The target was a YhcH/YjgK/YiaL family protein from Lactobacillales. Its modelled binding site spread over strands and loops, mixing aromatic side chains with lysines and acidic residues.

Target sequence: MIISKVENLGTYQKVNPYMKELLAFFENHDWRELPEGEIPIAGDKVFGNCFNYVADGVAGDFFETHYKYLDVHLVVENTEDMAVSTKDSTTVSKAYDEEKDIEFHQGQVEQLVHLKPGDCLITFPEDLHQPKVRVNDKVVKKAVFKLAIK

The starting design was a helical minibinder of 86 residues: GEEEEAKRLMRRLTKEELDEVFRKAIKYDDSSAMQFYVRYVKPIIESRDPGEVERILEEMAEALRRNPTFLKIILEALEEFLEEKR

Folding the sequences together gives this model.
Amino acid sequence: MIISKVENLGTYQKVNPYMKELLAFFENHDWRELPEGEIPIAGDKVFGNCFNYVADGVAGDFFETHYKYLDVHLVVENTEDMAVSTKDSTTVSKAYDEEKDIEFHQGQVEQLVHLKPGDCLITFPEDLHQPKVRVNDKVVKKAVFKLAIK
Amino acid sequence: GEEEEAKRLMRRLTKEELDEVFRKAIKYDDSSAMQFYVRYVKPIIESRDPGEVERILEEMAEALRRNPTFLKIILEALEEFLEEKR
Repeated sequence: MIISKVENLGTYQKVNPYMKELLAFFENHDWRELPEGEIPIAGDKVFGNCFNYVADGVAGDFFETHYKYLDVHLVVENTEDMAVSTKDSTTVSKAYDEEKDIEFHQGQVEQLVHLKPGDCLITFPEDLHQPKVRVNDKVVKKAVFKLAIK
Repeated sequence: GEEEEAKRLMRRLTKEELDEVFRKAIKYDDSSAMQFYVRYVKPIIESRDPGEVERILEEMAEALRRNPTFLKIILEALEEFLEEKR
């Protein structure tokens, strides 16, 4: 996993062939003003979604991962924690769903990441993650971008 | 409000029916549906104590009241499930 300020994502351009498309998006759009809903960027190679919710999770409730896409989690408003684990510390609780590109796990929390406005967490398939871990009772605004893994 | 309606509907469902509603909720928001399942649905399914089930349902309703976006998703999943039973 990679933790970065959104302004510093350019440092990690080489981690994925489509990262430059996401970087260009941020050059042309103020991330602080992202509207709720779908964010088309580069077809099925790069896209995102922006959500508003109250984070109500408890660290360790579950972990998820993806195999067709990596995630870039960007907190826009308020704060959210994300729990991270690995396959070595977990077991599969729901088998991989190829259509939805998701696999669920149960196990121990290895890392807890605190995300504030402008913080990004990049998760690869080995980074099992739990979003929406509660920090407070206020609404979180968060964007999640998907970058295709070749 | 709508959180009380969700509670009333879920109270009447069998364990198998609760699992089906959860599977429908996944298509709308998979991480929120999984969190909801682990915290509320699975403990209800596993419980043999009606008092514990009622306490979990109350906690669920309170959580849904604080999260109206996800409450809407749960109600849509419940409605979809109930229409399919017809």

All structures and binding effects described here were computed, and none was measured in a laboratory. Each variant was made from, and compared with, the best design so far, called the reference. Changes were always in the binder, and target residues are labelled as such.

## Variant 1: Ile26Lys + Tyr40Ile + Arg66Glu

Ile26 rested against target Lys100, Tyr40 grazed target Asp56, and Arg66 formed a salt bridge with that same aspartate. The variant was far inferior by the score and had no reliable bound model. Charge repulsion was a plausible cause, since Lys26 would have faced a lysine and Glu66 an aspartate.

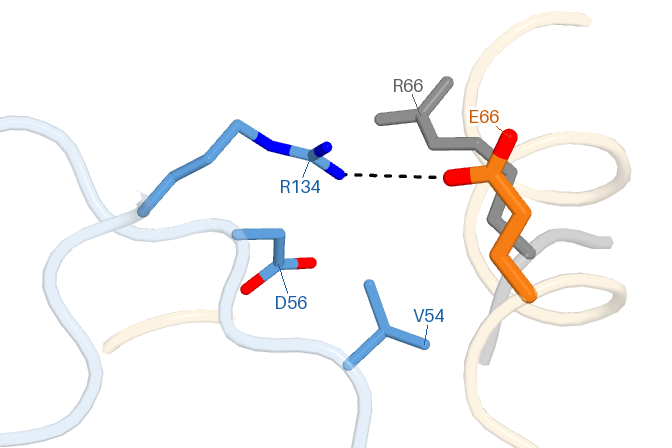
Arg66Glu with target Val54, Asp56 and Arg134; in the close-ups, the old side chain is gray, the new one orange and target residues blue. Each close-up shows one of several predicted models, with close polar atoms joined by dashes; a bond that most other predictions lack is treated as absent in the text.

## Variant 2: Arg23Met + Asp30Met + Arg66Pro

Arg23 and Asp30 sat near like charges, target Lys94 and Glu64 respectively. Asp30 also touched target Ile102, and Arg66 paired with target Asp56. This set underperformed badly in silico, leaving the binder's placement uncertain. Proline, which carries no charge and can distort a helix, may have outweighed any relief of repulsion.

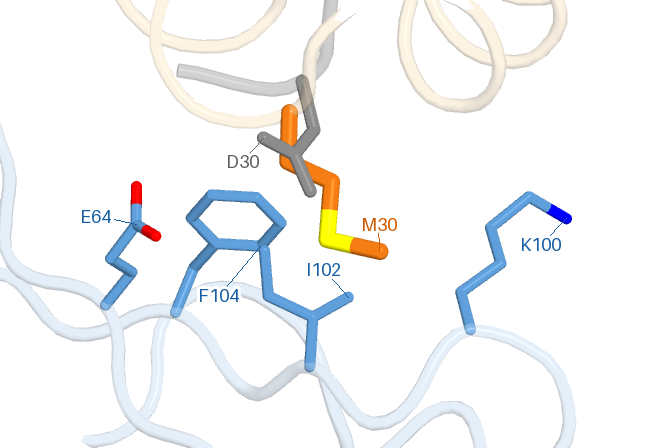
Asp30Met with target Glu64, Lys100, Ile102 and Phe104.

## Variant 3: Met34Glu + Val38Leu + Ser47Ala

In helix 3, Met34 lay against target Phe62, Lys94 and Phe104, and Val38 against target Asp61. Ser47 had no lasting partner. The result was about level by the score, so the reference stayed. Glu34 still touched target Phe104 and formed a salt bridge with target Lys94, perhaps offsetting lost packing at positions 34 and 38.

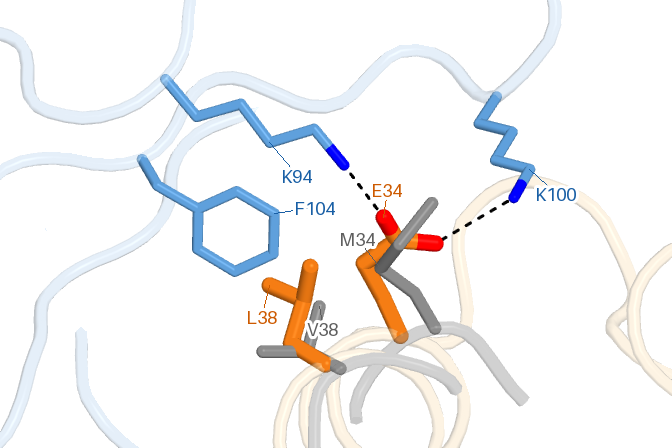
Met34Glu + Val38Leu with target Lys94, Lys100 and Phe104, the old binder overlaid on the new pose.

## Variant 4: Tyr40Glu + Arg66Glu + Asn67Thr

Tyr40 and Arg66 both lay by target Asp56, while Asn67 hydrogen-bonded to the backbone of target Val54. The changes were predicted to weaken binding greatly. No dependable complex emerged, possibly because the added glutamates repelled that acidic target loop.

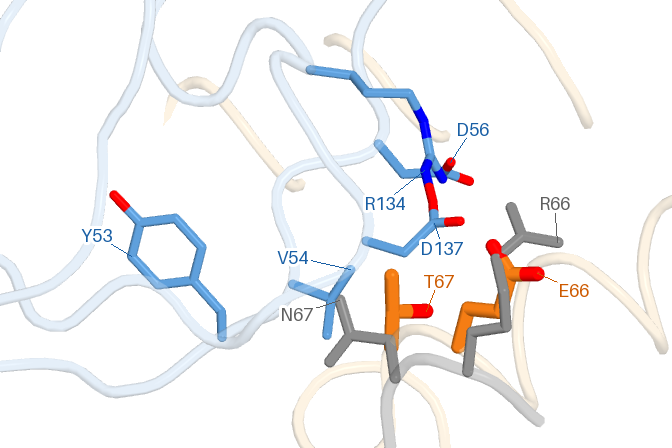
Arg66Glu + Asn67Thr, overlaid on the earlier pose, with target Tyr53, Val54, Asp56 and Asp137.

## Variant 5: Phe22Glu + Met34Phe

Phe22 and Met34 both leaned on target Lys94, and Met34 also reached target Phe62 and Phe104. The pair was computed to be highly unfavorable, with no trustworthy pose. Either lost packing at 22 or an awkward ring fit at 34 could have been responsible.

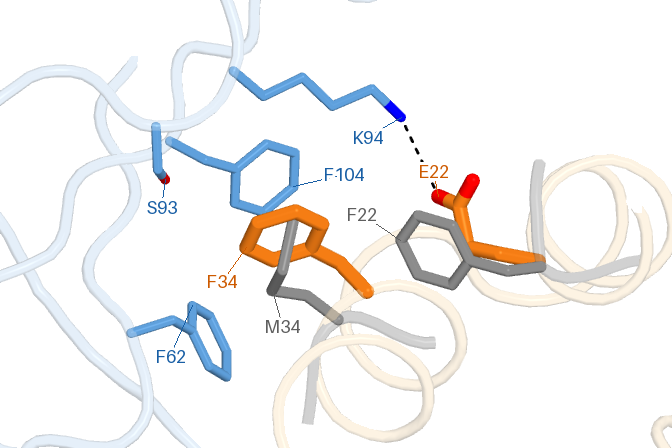
Phe22Glu + Met34Phe with target Phe62, Ser93, Lys94 and Phe104.

## Variant 6: Glu3Asp + Gln35Met

Gln35 touched target Gly57 and Phe62 and hydrogen-bonded to the glycine's backbone, whereas Glu3 had no regular contact. Predicted binding was essentially unchanged, and neither change was kept. Met35 settled against target Asp56 and Phe62, suggesting that the hydrogen bond was dispensable.

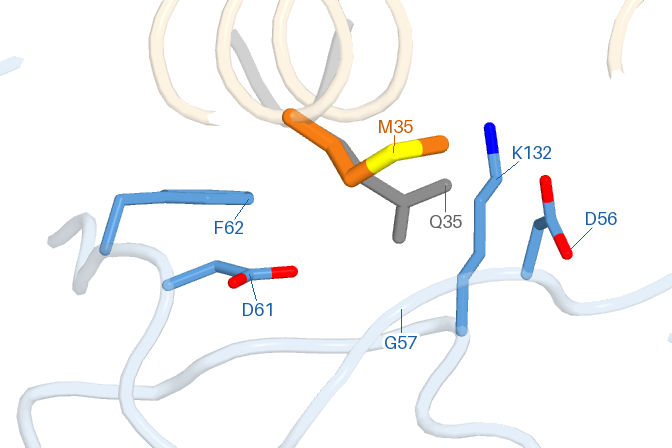
Gln35Met with target Asp56, Gly57, Asp61 and Phe62.

## Variant 7: Glu16Gly + Ser31Ala

Ser31 nestled against target Phe62 and Pro131 and hydrogen-bonded to target Lys132. Glu16 made no persistent contact. The variant roughly matched the reference in silico and was not adopted. Ala31 touched target Pro131 and Lys132, so small size may have mattered more than the hydroxyl.

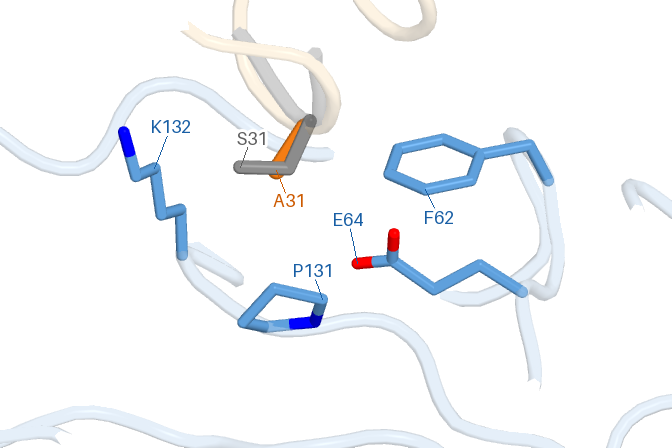
Ser31Ala with target Phe62, Glu64, Pro131 and Lys132.

## Variant 8: Met34Ile

Met34 occupied the patch formed by target Phe62, Lys94 and Phe104. This single change was far inferior by the score, and the binder could no longer be placed reliably. Hydrophobicity alone was evidently insufficient. Isoleucine branches next to the backbone and probably could not reach into the patch as flexible methionine did.

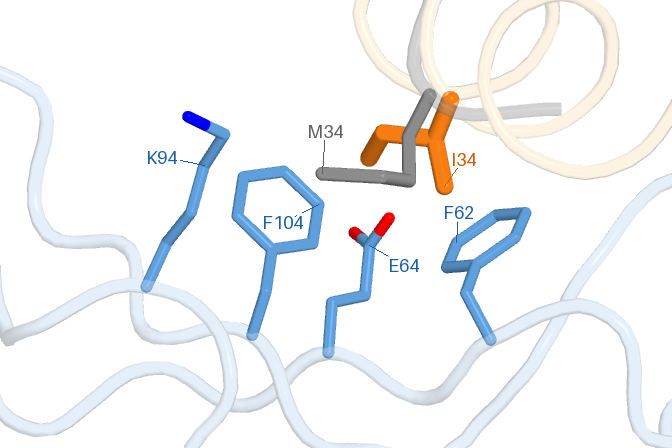
Met34Ile, overlaid on the earlier pose, with target Phe62, Glu64, Lys94 and Phe104.

## Variant 9: Ile26Glu + Asp30Leu + Met34Ile

Ile26 contacted target Lys100, Asp30 lay by target Glu64 and Ile102, and Met34 covered the aromatic patch. Together the changes were predicted to weaken binding sharply, and no credible pose resulted. Met34Ile had done as much alone, so little could be learned about its companions.

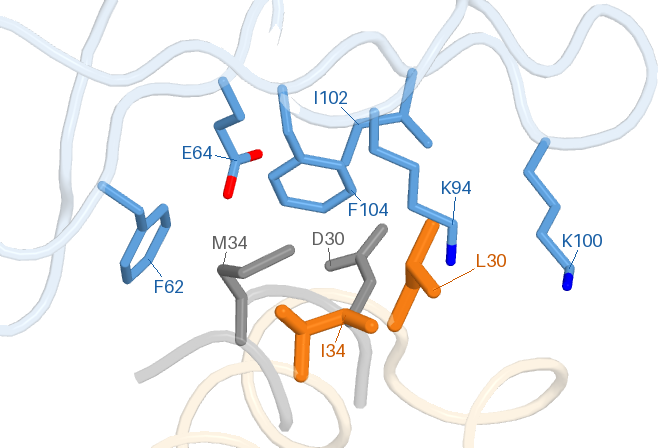
Asp30Leu + Met34Ile with target Phe62, Glu64, Ile102 and Phe104.

## Variant 10: Arg23Asp + Asp30Pro

Arg23 faced the positive charge of target Lys94, and Asp30, while touching target Ile102, faced the negative charge of target Glu64. The variant outperformed the start in silico and became the reference. Pro30 packed against target Ile102 and Phe104, Asp23 just brushed target Lys94, and Ser31 switched its hydrogen bond from target Lys132 to target Glu64. Relief of both repulsions likely helped, and proline is often tolerated at the start of a helix, but neither change was tested alone.

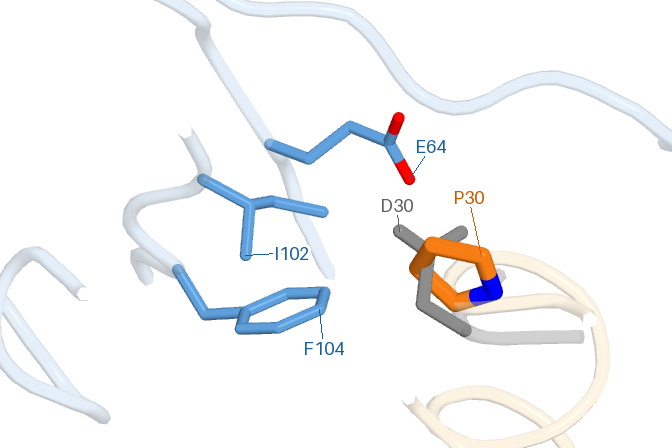
Asp30Pro with target Glu64, Ile102 and Phe104.

## Variant 11: Ser31Ile + Asn67Glu

Ser31 now hydrogen-bonded to target Glu64, and Asn67 to target Asp56 and the backbone of target Val54. Replacing both was computed to be very unfavorable and left the bound arrangement unresolved. Isoleucine may have crowded a spot that accepted alanine, while glutamate would have put negative charge beside the aspartate.

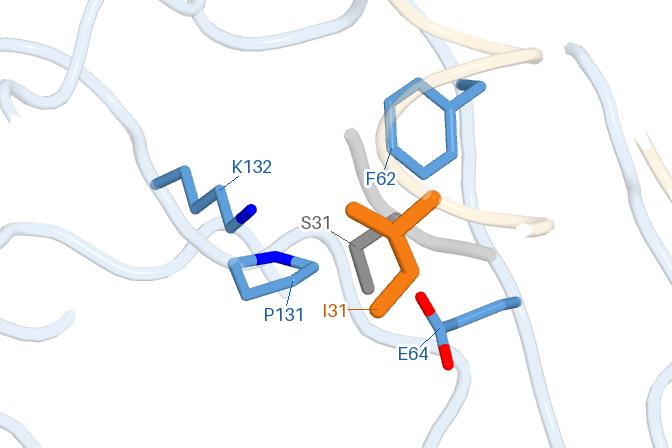
Ser31Ile with target Phe62, Glu64, Pro131 and Lys132.

## Variant 12: Ala77Val

Ala77, in helix 5, had no consistent contact with the target. Valine proved superior by the score and was carried forward. It had no steady partner either, but Asp23 gained a salt bridge to target Lys100, Lys27 met the same lysine, and Ile26 reached target Ile102. Ser31 and Asn67 lost hydrogen bonds. Altered packing within the binder may have shifted helix 2, though no direct contact explained the gain.

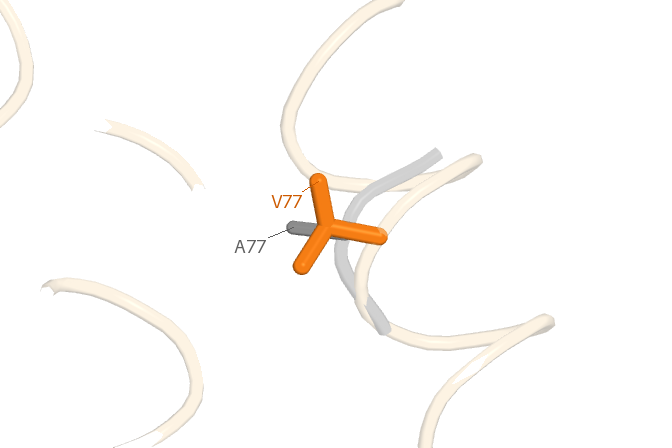
Ala77Val, the old binder overlaid on the new pose, with no target residue near enough to draw.

## Variant 13: Asp29Ala + Pro30Ala

The loop residue Asp29 touched target Phe51 and formed a salt bridge with target Lys132, while Pro30 lay against target Glu64 and Ile102. The double alanine underperformed by a wide margin in silico. Ala29 lost both partners, and Ala30 kept only the isoleucine. The missing salt bridge was a likely cause, perhaps compounded by a looser backbone without proline.

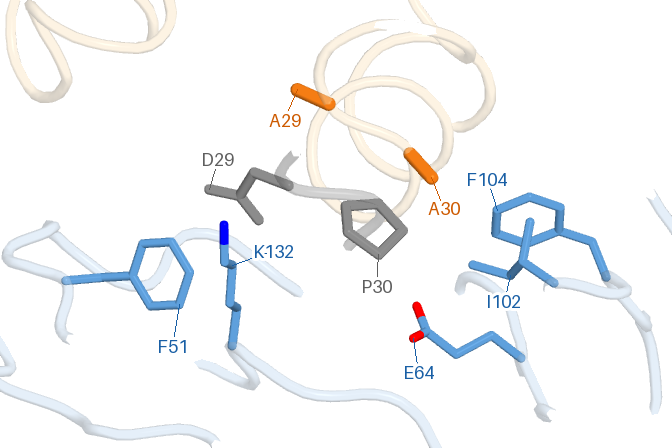
Asp29Ala + Pro30Ala with target Phe51, Glu64, Ile102 and Lys132.

## Variant 14: Glu3Asp + Thr14Ser + Thr69Gln

Of these residues, only Thr69 in helix 5 steadily engaged the target. It touched target Glu36 and Phe51 and hydrogen-bonded to target Glu36 and the backbone of target Asn52. By the score, the variant was inferior. Gln69 kept the packing and a bond to the asparagine's backbone, but lost the backbone-to-backbone pairing and the hydrogen bond to the glutamate, which probably explained the decline.

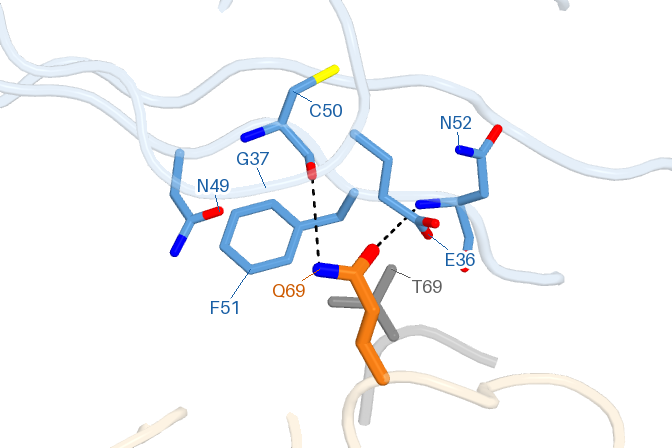
Thr69Gln with target Glu36, Gly37, Asn49, Cys50, Phe51 and Asn52.

## Variant 15: Thr69Gln

Here Thr69, with its links to target Glu36, Phe51 and Asn52, was replaced alone. The change was predicted to weaken binding severely. Gln69 only skimmed target Glu36 and Phe51, suggesting that a longer side chain hindered close approach to the target strand. The contacts did not establish why the same change was milder alongside Glu3Asp + Thr14Ser.

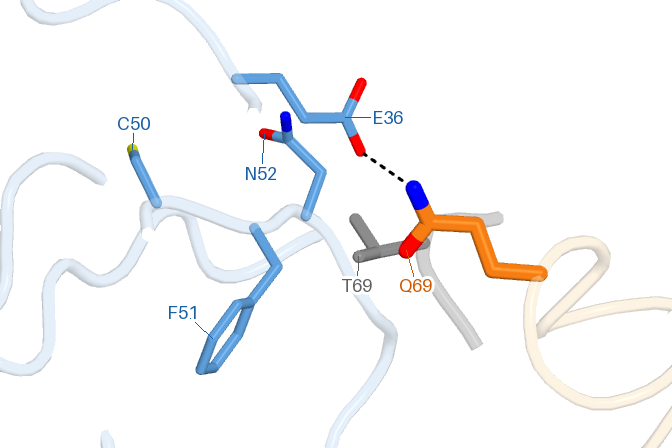
Thr69Gln with target Glu36, Cys50, Phe51 and Asn52.

## Variant 16: Asp23Asn + Asp29Asn + Met34Ser

Asp23 formed salt bridges with target Lys94 and Lys100, as Asp29 did with target Lys132. Met34 rested on target Phe62 and Phe104. The combination was computed to be strongly unfavorable. Asn23 and Asn29 managed hydrogen bonds to target Lys94 and Lys132 respectively, and Ser34 still touched both rings. Lost charge pairing and reduced bulk at 34 could each have contributed.

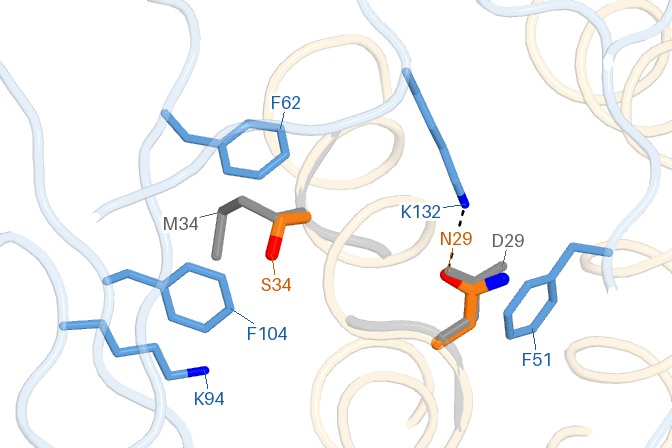
Asp29Asn + Met34Ser with target Phe51, Phe62, Phe104 and Lys132.

## Variant 17: Lys27Leu + Tyr28Lys

At the end of helix 2, Lys27 lay along target Lys100, and Tyr28 made glancing contact with target Asn49 and Phe51. This variant underperformed heavily in silico. Leu27 still met the lysine and Lys28 still grazed the phenylalanine, so the contacts did not explain so large a drop.

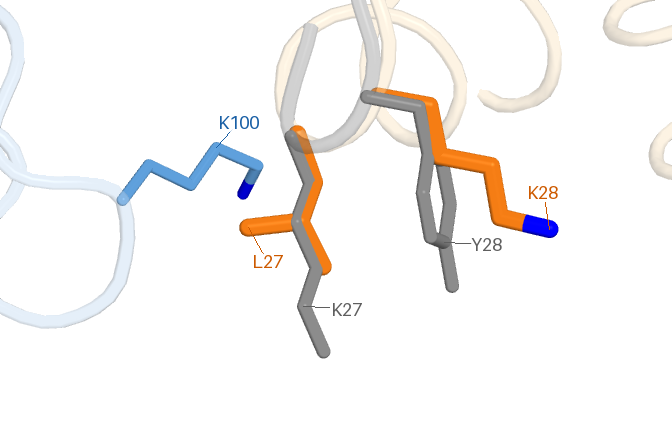
Lys27Leu + Tyr28Lys with target Lys100.

## Variant 18: Pro30Lys + Met34Trp + Gln35Ser

Pro30 touched target Glu64 and Ile102, Met34 touched target Phe62 and Phe104, and Gln35 hydrogen-bonded to the backbone of target Gly57. The changes were predicted to strengthen binding greatly, making this the reference. Trp34 spanned target Phe62, Lys94 and Phe104, while Ser35 only brushed target Phe62. Lys30 lay against target His66 and Ile102, despite the like charge of target Lys146 nearby. Arg39 took over the salt bridge to target Asp56 from Arg66. Tryptophan's broad ring plausibly suited the aromatic patch, but the credit belonged to the set.

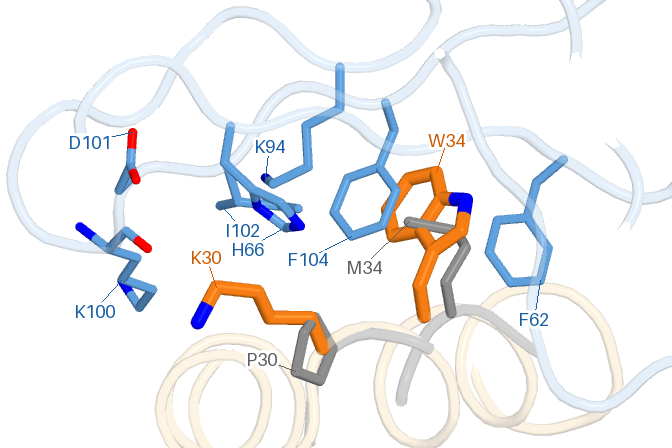
Pro30Lys + Met34Trp with target Phe62, His66, Lys94, Ile102 and Phe104.

## The design and its interface

Variant 18 was the best overall and far superior to the start by the score, with a confidently predicted interface. It differed from the start by Arg23Asp + Asp30Lys + Met34Trp + Gln35Ser + Ala77Val.

Final sequence: GEEEEAKRLMRRLTKEELDEVFDKAIKYDKSSAWSFYVRYVKPIIESRDPGEVERILEEMAEALRRNPTFLKIILEVLEEFLEEKR

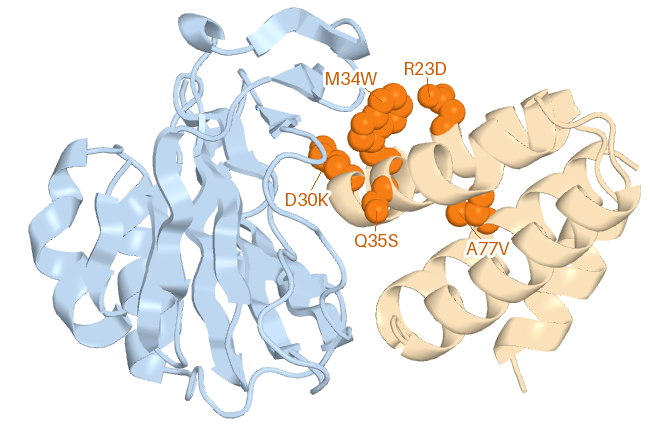
The final complex, with the target pale blue, the binder pale orange and side chains that differ from the start as orange spheres.

The predictions favored a binder that covered the target's aromatic patch and complemented the charges around it. That meant a long or broad side chain at 34 against target Phe62, Lys94 and Phe104, with tryptophan in the best combination. Acids at 23 and 29 paired with target Lys94, Lys100 and Lys132, while Ile26 and Lys27 packed along target Lys100. Position 31 appeared to need a small residue, and position 30 did best with proline or lysine against target Ile102, although neither was tested alone. Position 35 was permissive, and valine at 77 helped without a steady contact of its own.

On the other side of the site, the predictions favored compact, hydrogen-bonding threonine at 69 beside target Glu36 and Asn52. The best design also kept arginines facing acids: Arg39 at target Asp56 and Asp61, and Arg66 at target Asp137.

The clearest things to avoid were isoleucine at 34 and glutamine at 69, each computed to be very unfavorable alone. Combined changes argued, less conclusively, against adding acids near target Asp56, neutralizing Asp23 or Asp29, enlarging position 31, and replacing Arg66 or the Lys27 and Tyr28 pair.